# Reading the interface between a minibinder and an endolysin

The target is an endolysin, a phage enzyme that breaks down bacterial cell walls. The starting design is a helical minibinder of 65 residues.

Target sequence: MATKKLGATASAVAAIAMAVGLAKPMEGYRGYVYRDPIGVLTYCYGETENAKAMQGKKFSETECAALLTKRMAHYAQGNEKCVPGYNSLPTPVQAAFDDFSYNVGNGAFCKSTAAKLLSAGKLREACGEFKKWIFAGGRPLPGLVHRRNLEEAMCLKGV

Starting design: DEDREEARPILSALKSLFENAKGLSPEQRKIARKKLKKLEKEAEKGKINADAAEELFYMLVDAVN

Here is the predicted structure of the unmutated complex.
Amino acid sequence: MATKKLGATASAVAAIAMAVGLAKPMEGYRGYVYRDPIGVLTYCYGETENAKAMQGKKFSETECAALLTKRMAHYAQGNEKCVPGYNSLPTPVQAAFDDFSYNVGNGAFCKSTAAKLLSAGKLREACGEFKKWIFAGGRPLPGLVHRRNLEEAMCLKGV
Amino acid sequence: DEDREEARPILSALKSLFENAKGLSPEQRKIARKKLKKLEKEAEKGKINADAAEELFYMLVDAVN
């Protein structure tokens, strides 16, 4: 098989990998199920899916990293379903929004102004939308502000 | 250099998945290891086979529990 430069589909894999790099320090590793400050059962790198079923189990950092990568791929696929040509967007743009959807969910992303801007080819404007997503319970959280700043910086590398 | 920068995260993700892809049969693991080593050698030369990387990535993703 001839070696090819990264294309649209390889860009998606690279973006998932880059999003994993963003998410790891933001989520932090926990090898067991715990309740976050608002009571949500969580484990590994911020994983909440099926967390109740995982209570009492132990997970190594490498197991959690593999789970994070698998879950990031899931969220990237969800973004692709609602933004035509998502996998053809510049790799850093995809990476930023893959991390975003991992944090806030595909539903929130697909309904967002950012998703509409991406669909319209307005990539720089879409990168400016992260700063709006800093609230929980009506107040800005420093952790969300920081994460959105990293996502915006990543996104702008692609435009 | 931009291709090398994108290859590094891909390889890191593939290695992490491979170490934890417990759903692979012994034969699949042997094949995956060979494919991963080939991609690593390609990355050292400044290029990575995009189709092969994607194919291996999703094979490994499906094998992670």
């Amino acid at each position: 098989m001839a070696t090819k430069k990264l294309g649209a589909t390889a860009s998606a894999v690279a973006a998932i990998a880059m999003a994993v790099g963003l998410a790891k320090p933001m989520e932090g590793y926990r090898g067991y199920v715990y309740r976050d400050p608002i009571g949500v059962l969580t484990y590994c790198y911020g994983e909440t899916e099926n967390a109740k079923a995982m209570q009492g189990k132990k997970f190594s950092e490498t197991e959690c990293a593999a789970l994070l990568t698998k879950r990031m791929a899931h969220y990237a696929q969800g973004n692709e379903k609602c933004v035509p040509g998502y996998n053809s967007l510049p790799t850093p743009v995809q990476a930023a929004f893959d991390d975003f959807s991992y944090n806030v969910g595909n539903g929130a992303f697909c309904k967002s102004t950012a998703a509409k801007l991406l669909s319209a080819g307005k990539l720089r404007e879409a990168c400016g939308e992260f700063k709006k997503w800093i609230f929980a319970g009506g107040r800005p959280l420093p952790g969300l502000v920081h994460r959105r700043n990293l996502e915006e910086a990543m996104c702008l590398k692609g435009v | 250099d931009e291709d090398r920068e994108e290859a590094r995260p891909i390889l890191s993700a593939l290695k992490s998945l491979f170490e934890n892809a417990k759903g692979l049969s012994p034969e699949q693991r042997k094949i995956a290891r060979k494919k991963l080593k080939k991609l690593e050698k390609e990355a050292e030369k400044g290029k990575i086979n995009a189709d092969a990387a994607e194919e291996l990535f999703y094979m490994l993703v499906d094998a992670v529990n």

All structures and outcomes here are predictions from a model, plausible but unchecked by experiment.

The binder lies across two helical stretches of the target. The first, around target A10 to M18, is rich in alanine and largely nonpolar. It receives E6, P9, I10 and A13 from binder helix 1, and A50 and E54 from helix 3. The second, around target T62 to A73, receives binder L17, N20, V61 and V64. Binder F57 spans both stretches, and binder I48 touches target L6. Hydrogen bonds run from binder E6, N20 and V64 to target T91, T62 and K70, respectively, and binder K22 forms a salt bridge with target E63.

Mutations always refer to the binder. Each design is made from, and compared with, the best one so far, called the parent.

## Design 1: L17V+N49L

L17, in helix 1, packs against target A66 and T69, while loop residue N49 has no lasting contact. The pair is predicted to be neutral, so the parent stays. V17 keeps T69 but loses A66, and L49 stays off the target. Binder P9 gains target A14, while a few other contacts fade. A shorter hydrophobic side chain seems acceptable at 17.

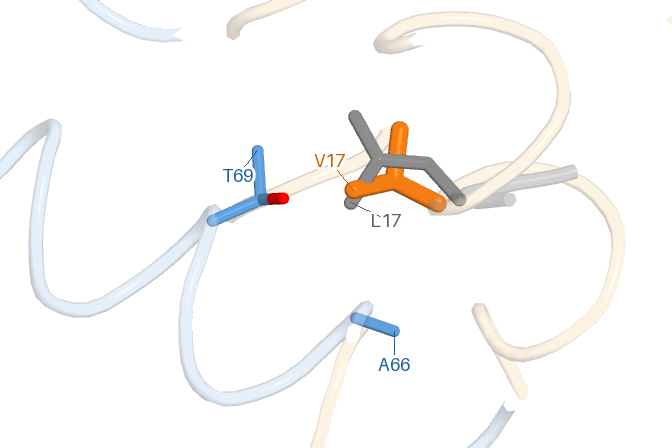
L17V beside target A66 and T69, with the old side chain gray, the new one orange and target residues blue. Here and below, any dashes link polar atoms that lie close in one sampled model; some don't hold up in repeat predictions, and the text doesn't count them.

## Design 2: L17D+F57I

Along with L17, this design changes F57 in helix 3, whose ring rests on target V13, I16, T69 and A73. The mutations are predicted to destabilize the complex severely and are dropped. The model finds no reliable placement for the binder. Burying an aspartate is usually costly, and isoleucine may not cover what the ring covers, so either could be responsible.

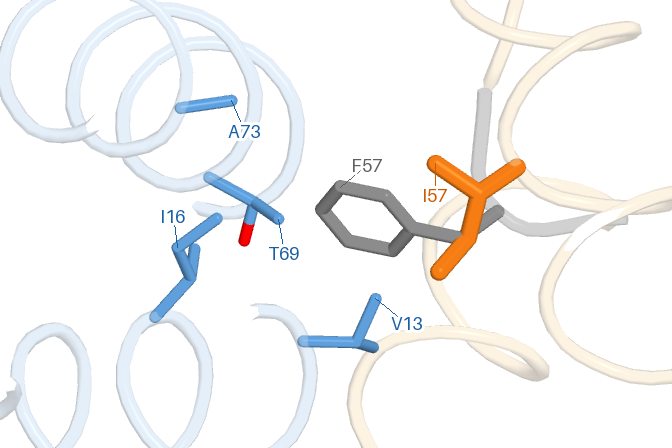
F57I, overlaid on the parent's pose, with target V13, I16, T69 and A73.

## Design 3: L17A+V64P

L17 touches target A66 from one side. V64, near the binder's C-terminus, packs on A66 and K70, and its backbone hydrogen-bonds to K70. This combination is predicted to be strongly deleterious and is discarded. The binding arrangement becomes uncertain. Alanine may leave a gap at 17, and proline may bend the backbone away from K70.

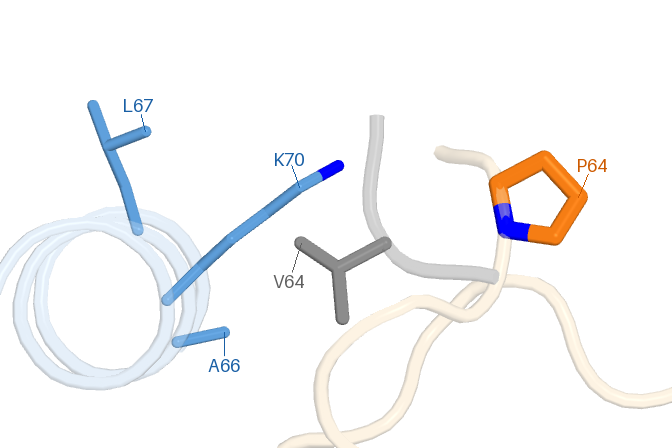
V64P near target A66, L67 and K70.

## Design 4: E6R+K22L

E6, early in helix 1, packs on target A14 and T91 and hydrogen-bonds to T91. Loop residue K22 pairs with target E63. The predicted effect is clearly deleterious, so the parent stands. R6 only grazes target S11, A14 and T91, L22 makes no stable contact, and binder A50 and E54 lose their packing. Losing the two polar links together plausibly explains the result.

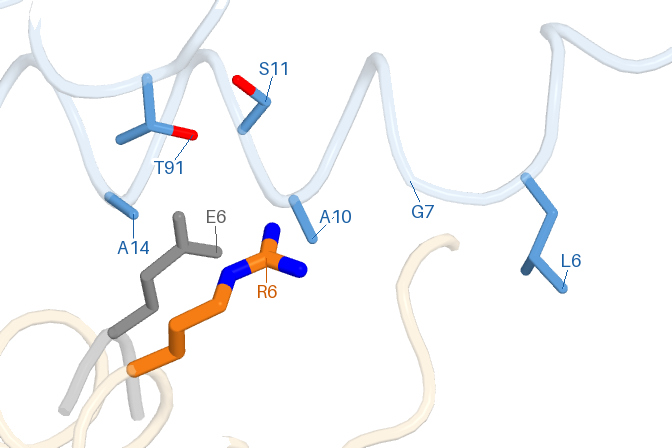
E6R with nearby target residues, including S11, A14 and T91.

## Design 5: D3N+V61H

D3, near the N-terminus, has no regular partner, whereas V61 in helix 3 packs against target K70. The pair is predicted to destabilize the complex greatly and is not kept. No dependable pose emerges. V61H is the likelier cause, since a larger, polar ring may fit poorly against the lysine, but it is not tested alone.

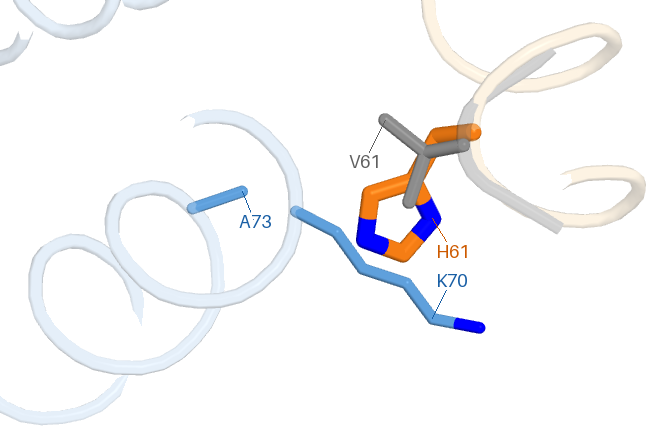
V61H beside target K70 and A73.

## Design 6: P9L

P9 sits within helix 1, against target A17 and M18. Leucine here is predicted to be strongly beneficial, and this design becomes the parent. L9 touches the same residues, while binder A50 and E54 lose their contacts with target A10 and V13, so the gain does not come from new partners. Leucine probably fits this nonpolar patch more fully, and it restores the backbone NH that proline lacks, which should steady the helix.

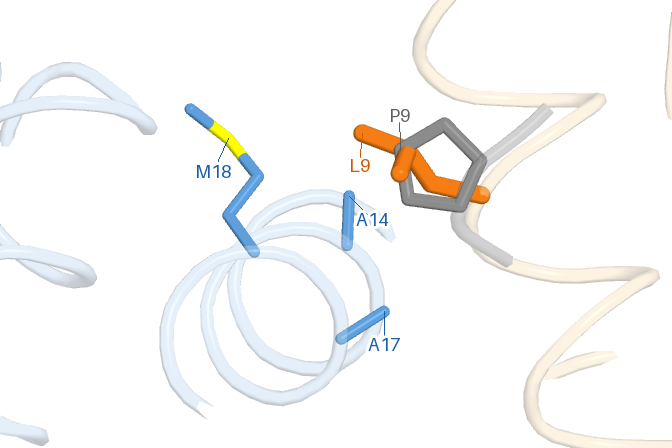
P9L against target A14, A17 and M18.

## Design 7: L17H+F57H

L17 and F57 both pack on target T69, with L17 also reaching A66 and F57 reaching V13, I16 and A73. Two histidines are predicted to be highly deleterious, and neither is retained. The model cannot place the binder with confidence. Histidine's ring nitrogens need hydrogen-bond partners, which this largely nonpolar surface may fail to supply at either position.

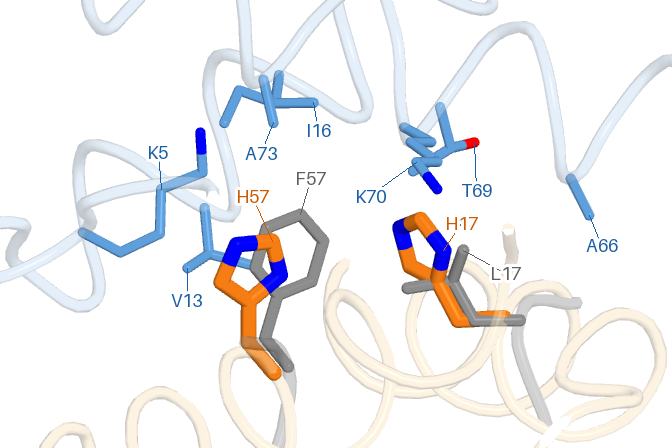
L17H+F57H, overlaid on the parent's pose, with target residues including V13, I16, A66, T69 and A73.

## Design 8: L9F+N65W

L9 covers target A17 and M18, and the terminal N65 just brushes target L67 and K70. The prediction is neutral, leaving the parent in place. F9 adds target A14 to its partners, and W65 packs on target M54. Position 9 apparently has room for a ring, but these extra contacts bring no net predicted gain.

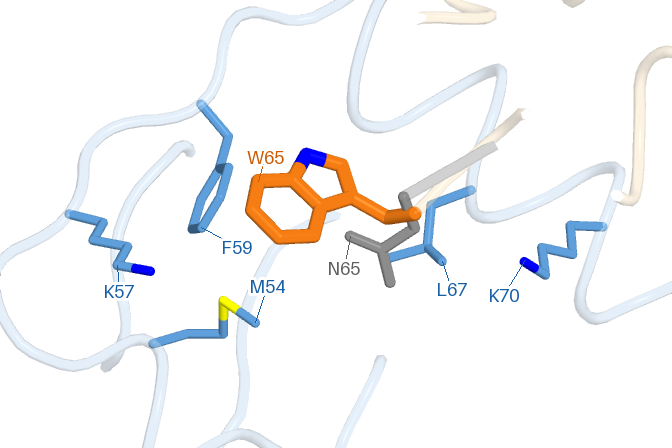
N65W among target M54, K57, F59, L67 and K70.

## Design 9: D51K

D51, in helix 3, makes no sustained contact with the target. Reversing its charge is predicted to be neutral, and the aspartate stays. K51 finds no partner either, suggesting that charge matters little at this position.

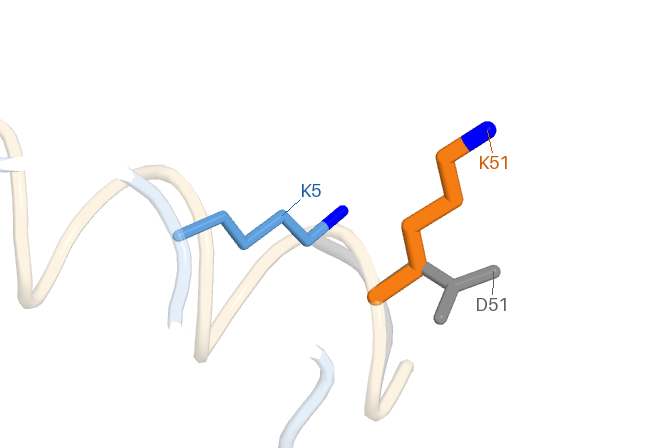
D51K with target K5 nearby.

## Design 10: V64T

V64 packs on target A66 and K70 and bonds to K70 through its backbone. With threonine, the predicted stability of the complex is about the same, so valine remains. T64 preserves all these interactions. The two side chains have nearly the same branched shape, so shape and backbone position probably matter more here than a fully nonpolar surface.

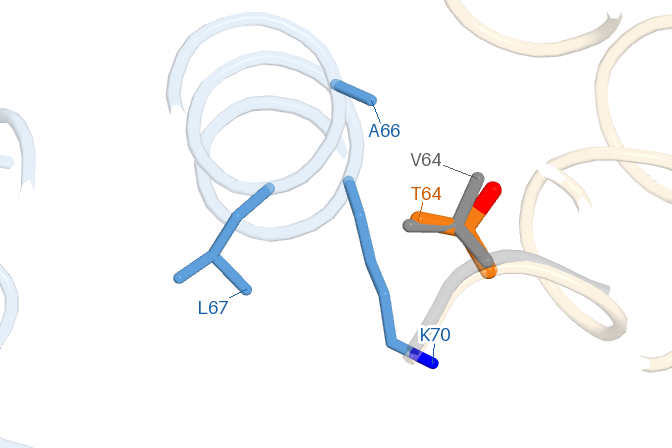
V64T next to target A66, L67 and K70.

## Design 11: N20L+Y58K

N20, in the loop after helix 1, hydrogen-bonds to the backbone of target T62 and packs on E63 and A66. Y58, in helix 3, skims target I16. Together the mutations are predicted to destabilize the complex substantially and are set aside. L20 packs on T62, E63 and A66, but the hydrogen bond is gone. K58 is out of contact, and binder V64 loses target A66. The missing bond is a plausible cause, though Y58K may contribute.

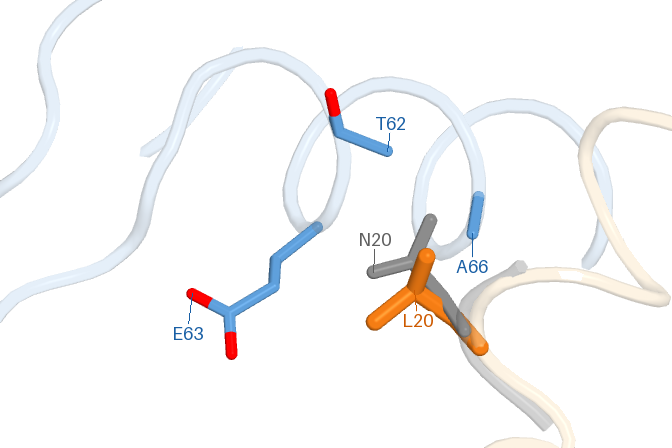
N20L facing target T62, E63 and A66.

## Design 12: F18L+E19P

F18 ends helix 1 and E19 begins the following loop, and neither holds a contact with the target. The pair is predicted to be clearly beneficial and gives the new parent. L18 and P19 also stay off the target, so contacts do not explain the gain. Proline might stiffen the turn that presents binder N20, or leucine might pack better within the binder.

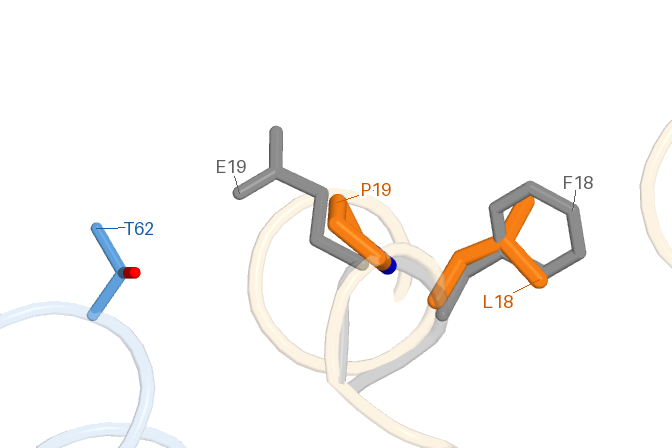
F18L+E19P with target T62 nearby.

## Design 13: S16T+N20H

S16, in helix 1, lightly touches target A65 and A66, while N20 bonds to the backbone of target T62. These mutations are predicted to stabilize the complex appreciably, and both are carried forward. T16 now packs on the two alanines, probably helped by its extra methyl group. H20 keeps the backbone bond, adds a further hydrogen bond to T62, and packs on T62, E63 and A66. Binder V61 also gains a backbone hydrogen bond to target K70. Histidine seems to combine bulk with the polarity that leucine lacks, although the credit cannot be divided between the two mutations.

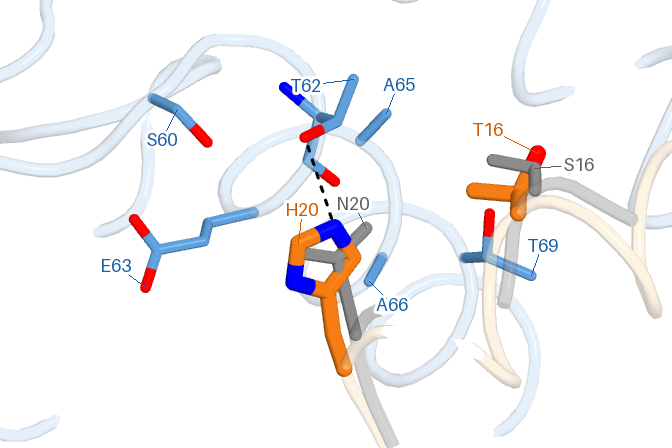
S16T+N20H with target residues including T62, E63, A65 and A66.

## Design 14: S25T+M59T

Neither S25, in a loop, nor M59, in helix 3, engages the target. The predicted outcome is neutral, and the parent is unchanged. Both threonines remain off the interface, which likely explains their small effect. Binder I48 picks up a contact with target L6, without evident benefit.

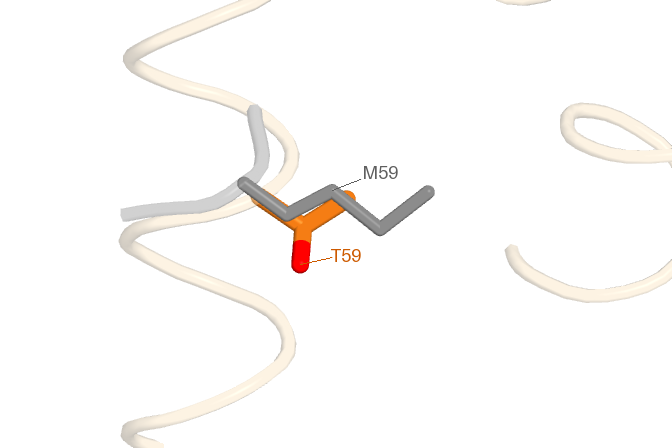
M59T, with no target residue close enough to draw.

## Design 15: E55A+M59T

E55, like M59, belongs to helix 3 and has no persistent target partner. This pair is also predicted to be neutral and is not adopted. A55 and T59 make no new contacts, suggesting that these positions contribute little to recognition.

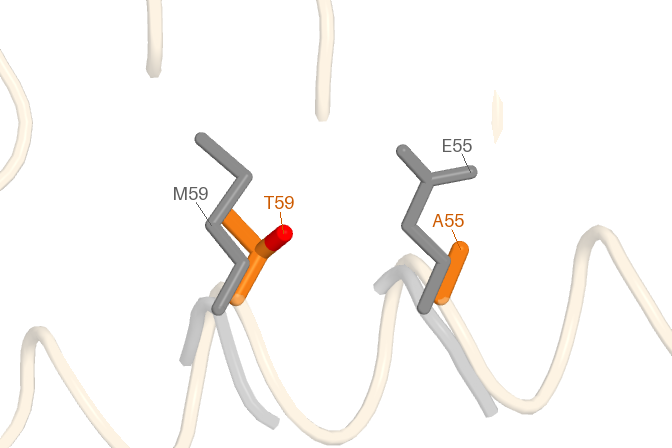
E55A+M59T, with no target residue in drawing range.

## Design 16: S12G+R33E

S12 in helix 1 and R33 in helix 2 both lack steady contact with the target. The complex is predicted to be about as stable as before, so the parent is kept. G12 and E33 do not engage the target either. Glycine often weakens a helix, but no net cost shows here.

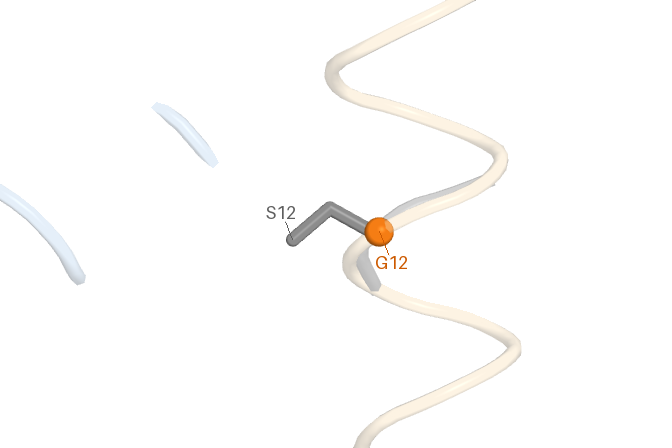
S12G, with no target residue near enough to show.

## Design 17: E6Q+L17R

E6 packs on target A14 and hydrogen-bonds to T91, while L17 lies on target A66 and T69. The mutations are predicted to be severely deleterious and are rejected. No trustworthy pose is found. Glutamine resembles glutamate and can still hydrogen-bond, so suspicion falls mainly on the long, charged arginine at a hydrophobic position.

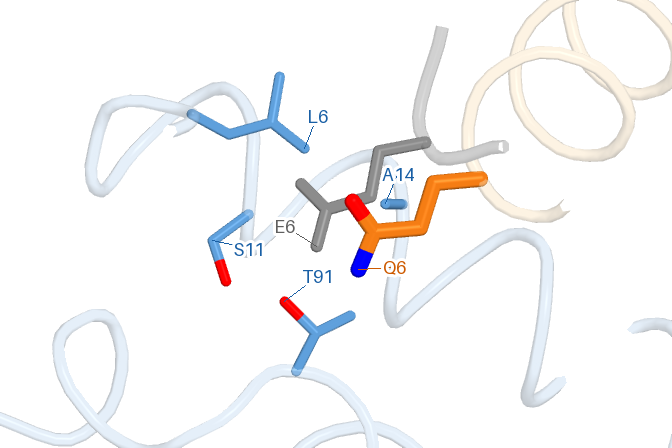
E6Q near target L6, S11, A14 and T91.

## Design 18: E6N+K22Y

E6 supplies the hydrogen bond to target T91, and K22 the salt bridge to target E63. Replacing both is predicted to be neutral, and the parent stays. N6 keeps that bond and the packing on target A14, while Y22 only brushes E63. The salt bridge thus seems dispensable in this parent, which hints that the lost T91 bond is the larger problem in design 4.

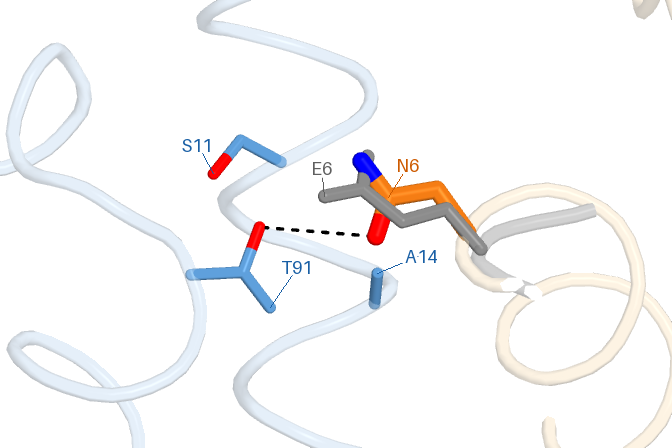
E6N beside target S11, A14 and T91.

## The best design and what the target wants

The best is design 13, which carries P9L+S16T+F18L+E19P+N20H. It has a confidently modelled interface and is predicted to form a much more stable complex than the starting design.

Final sequence: DEDREEARLILSALKTLLPHAKGLSPEQRKIARKKLKKLEKEAEKGKINADAAEELFYMLVDAVN

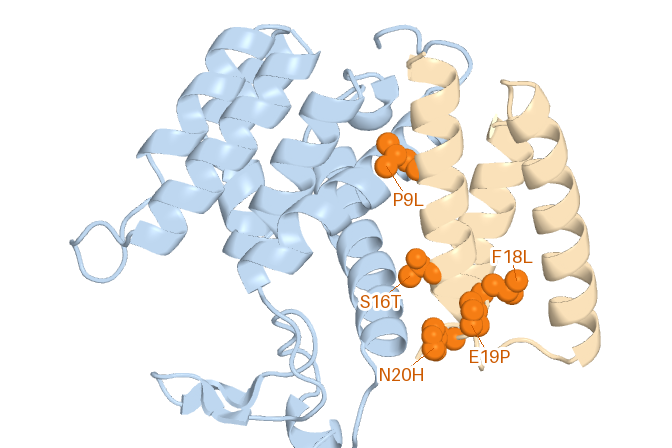
The whole final complex, with the target pale blue, the binder pale orange and side chains that differ from the start as orange spheres.

The predictions favor a hydrophobic center. Binder position 9 suits leucine, or a ring such as phenylalanine, over target A14, A17 and M18, and P9L is the only gain traced to a single mutation. Beside it, binder I10 covers target A10, V13 and A14. Position 17 appears to need leucine or valine against target T69, and binder F57 is best kept bridging the two target helices, although it is never changed alone.

Around this center, the predictions favor side chains that both pack and hydrogen-bond: histidine at binder position 20 for target T62, and glutamate or asparagine at 6 for target T91. Threonine at 16 fits target A65 and A66. Compact, branched residues, valine at 61 and valine or threonine at 64, suit target K70, which bonds to their backbone. L18 and P19 are favored as a pair despite making no contact, whereas the K22 salt bridge looks optional and most other changes away from the interface do little.

The predictions argue against proline at binder position 9. Less directly, since these changes come in pairs, they warn against charged, polar or very small residues at 17, isoleucine or histidine at 57, histidine at 61, proline at 64, and substitutions at 6 or 20 that give up the hydrogen bond.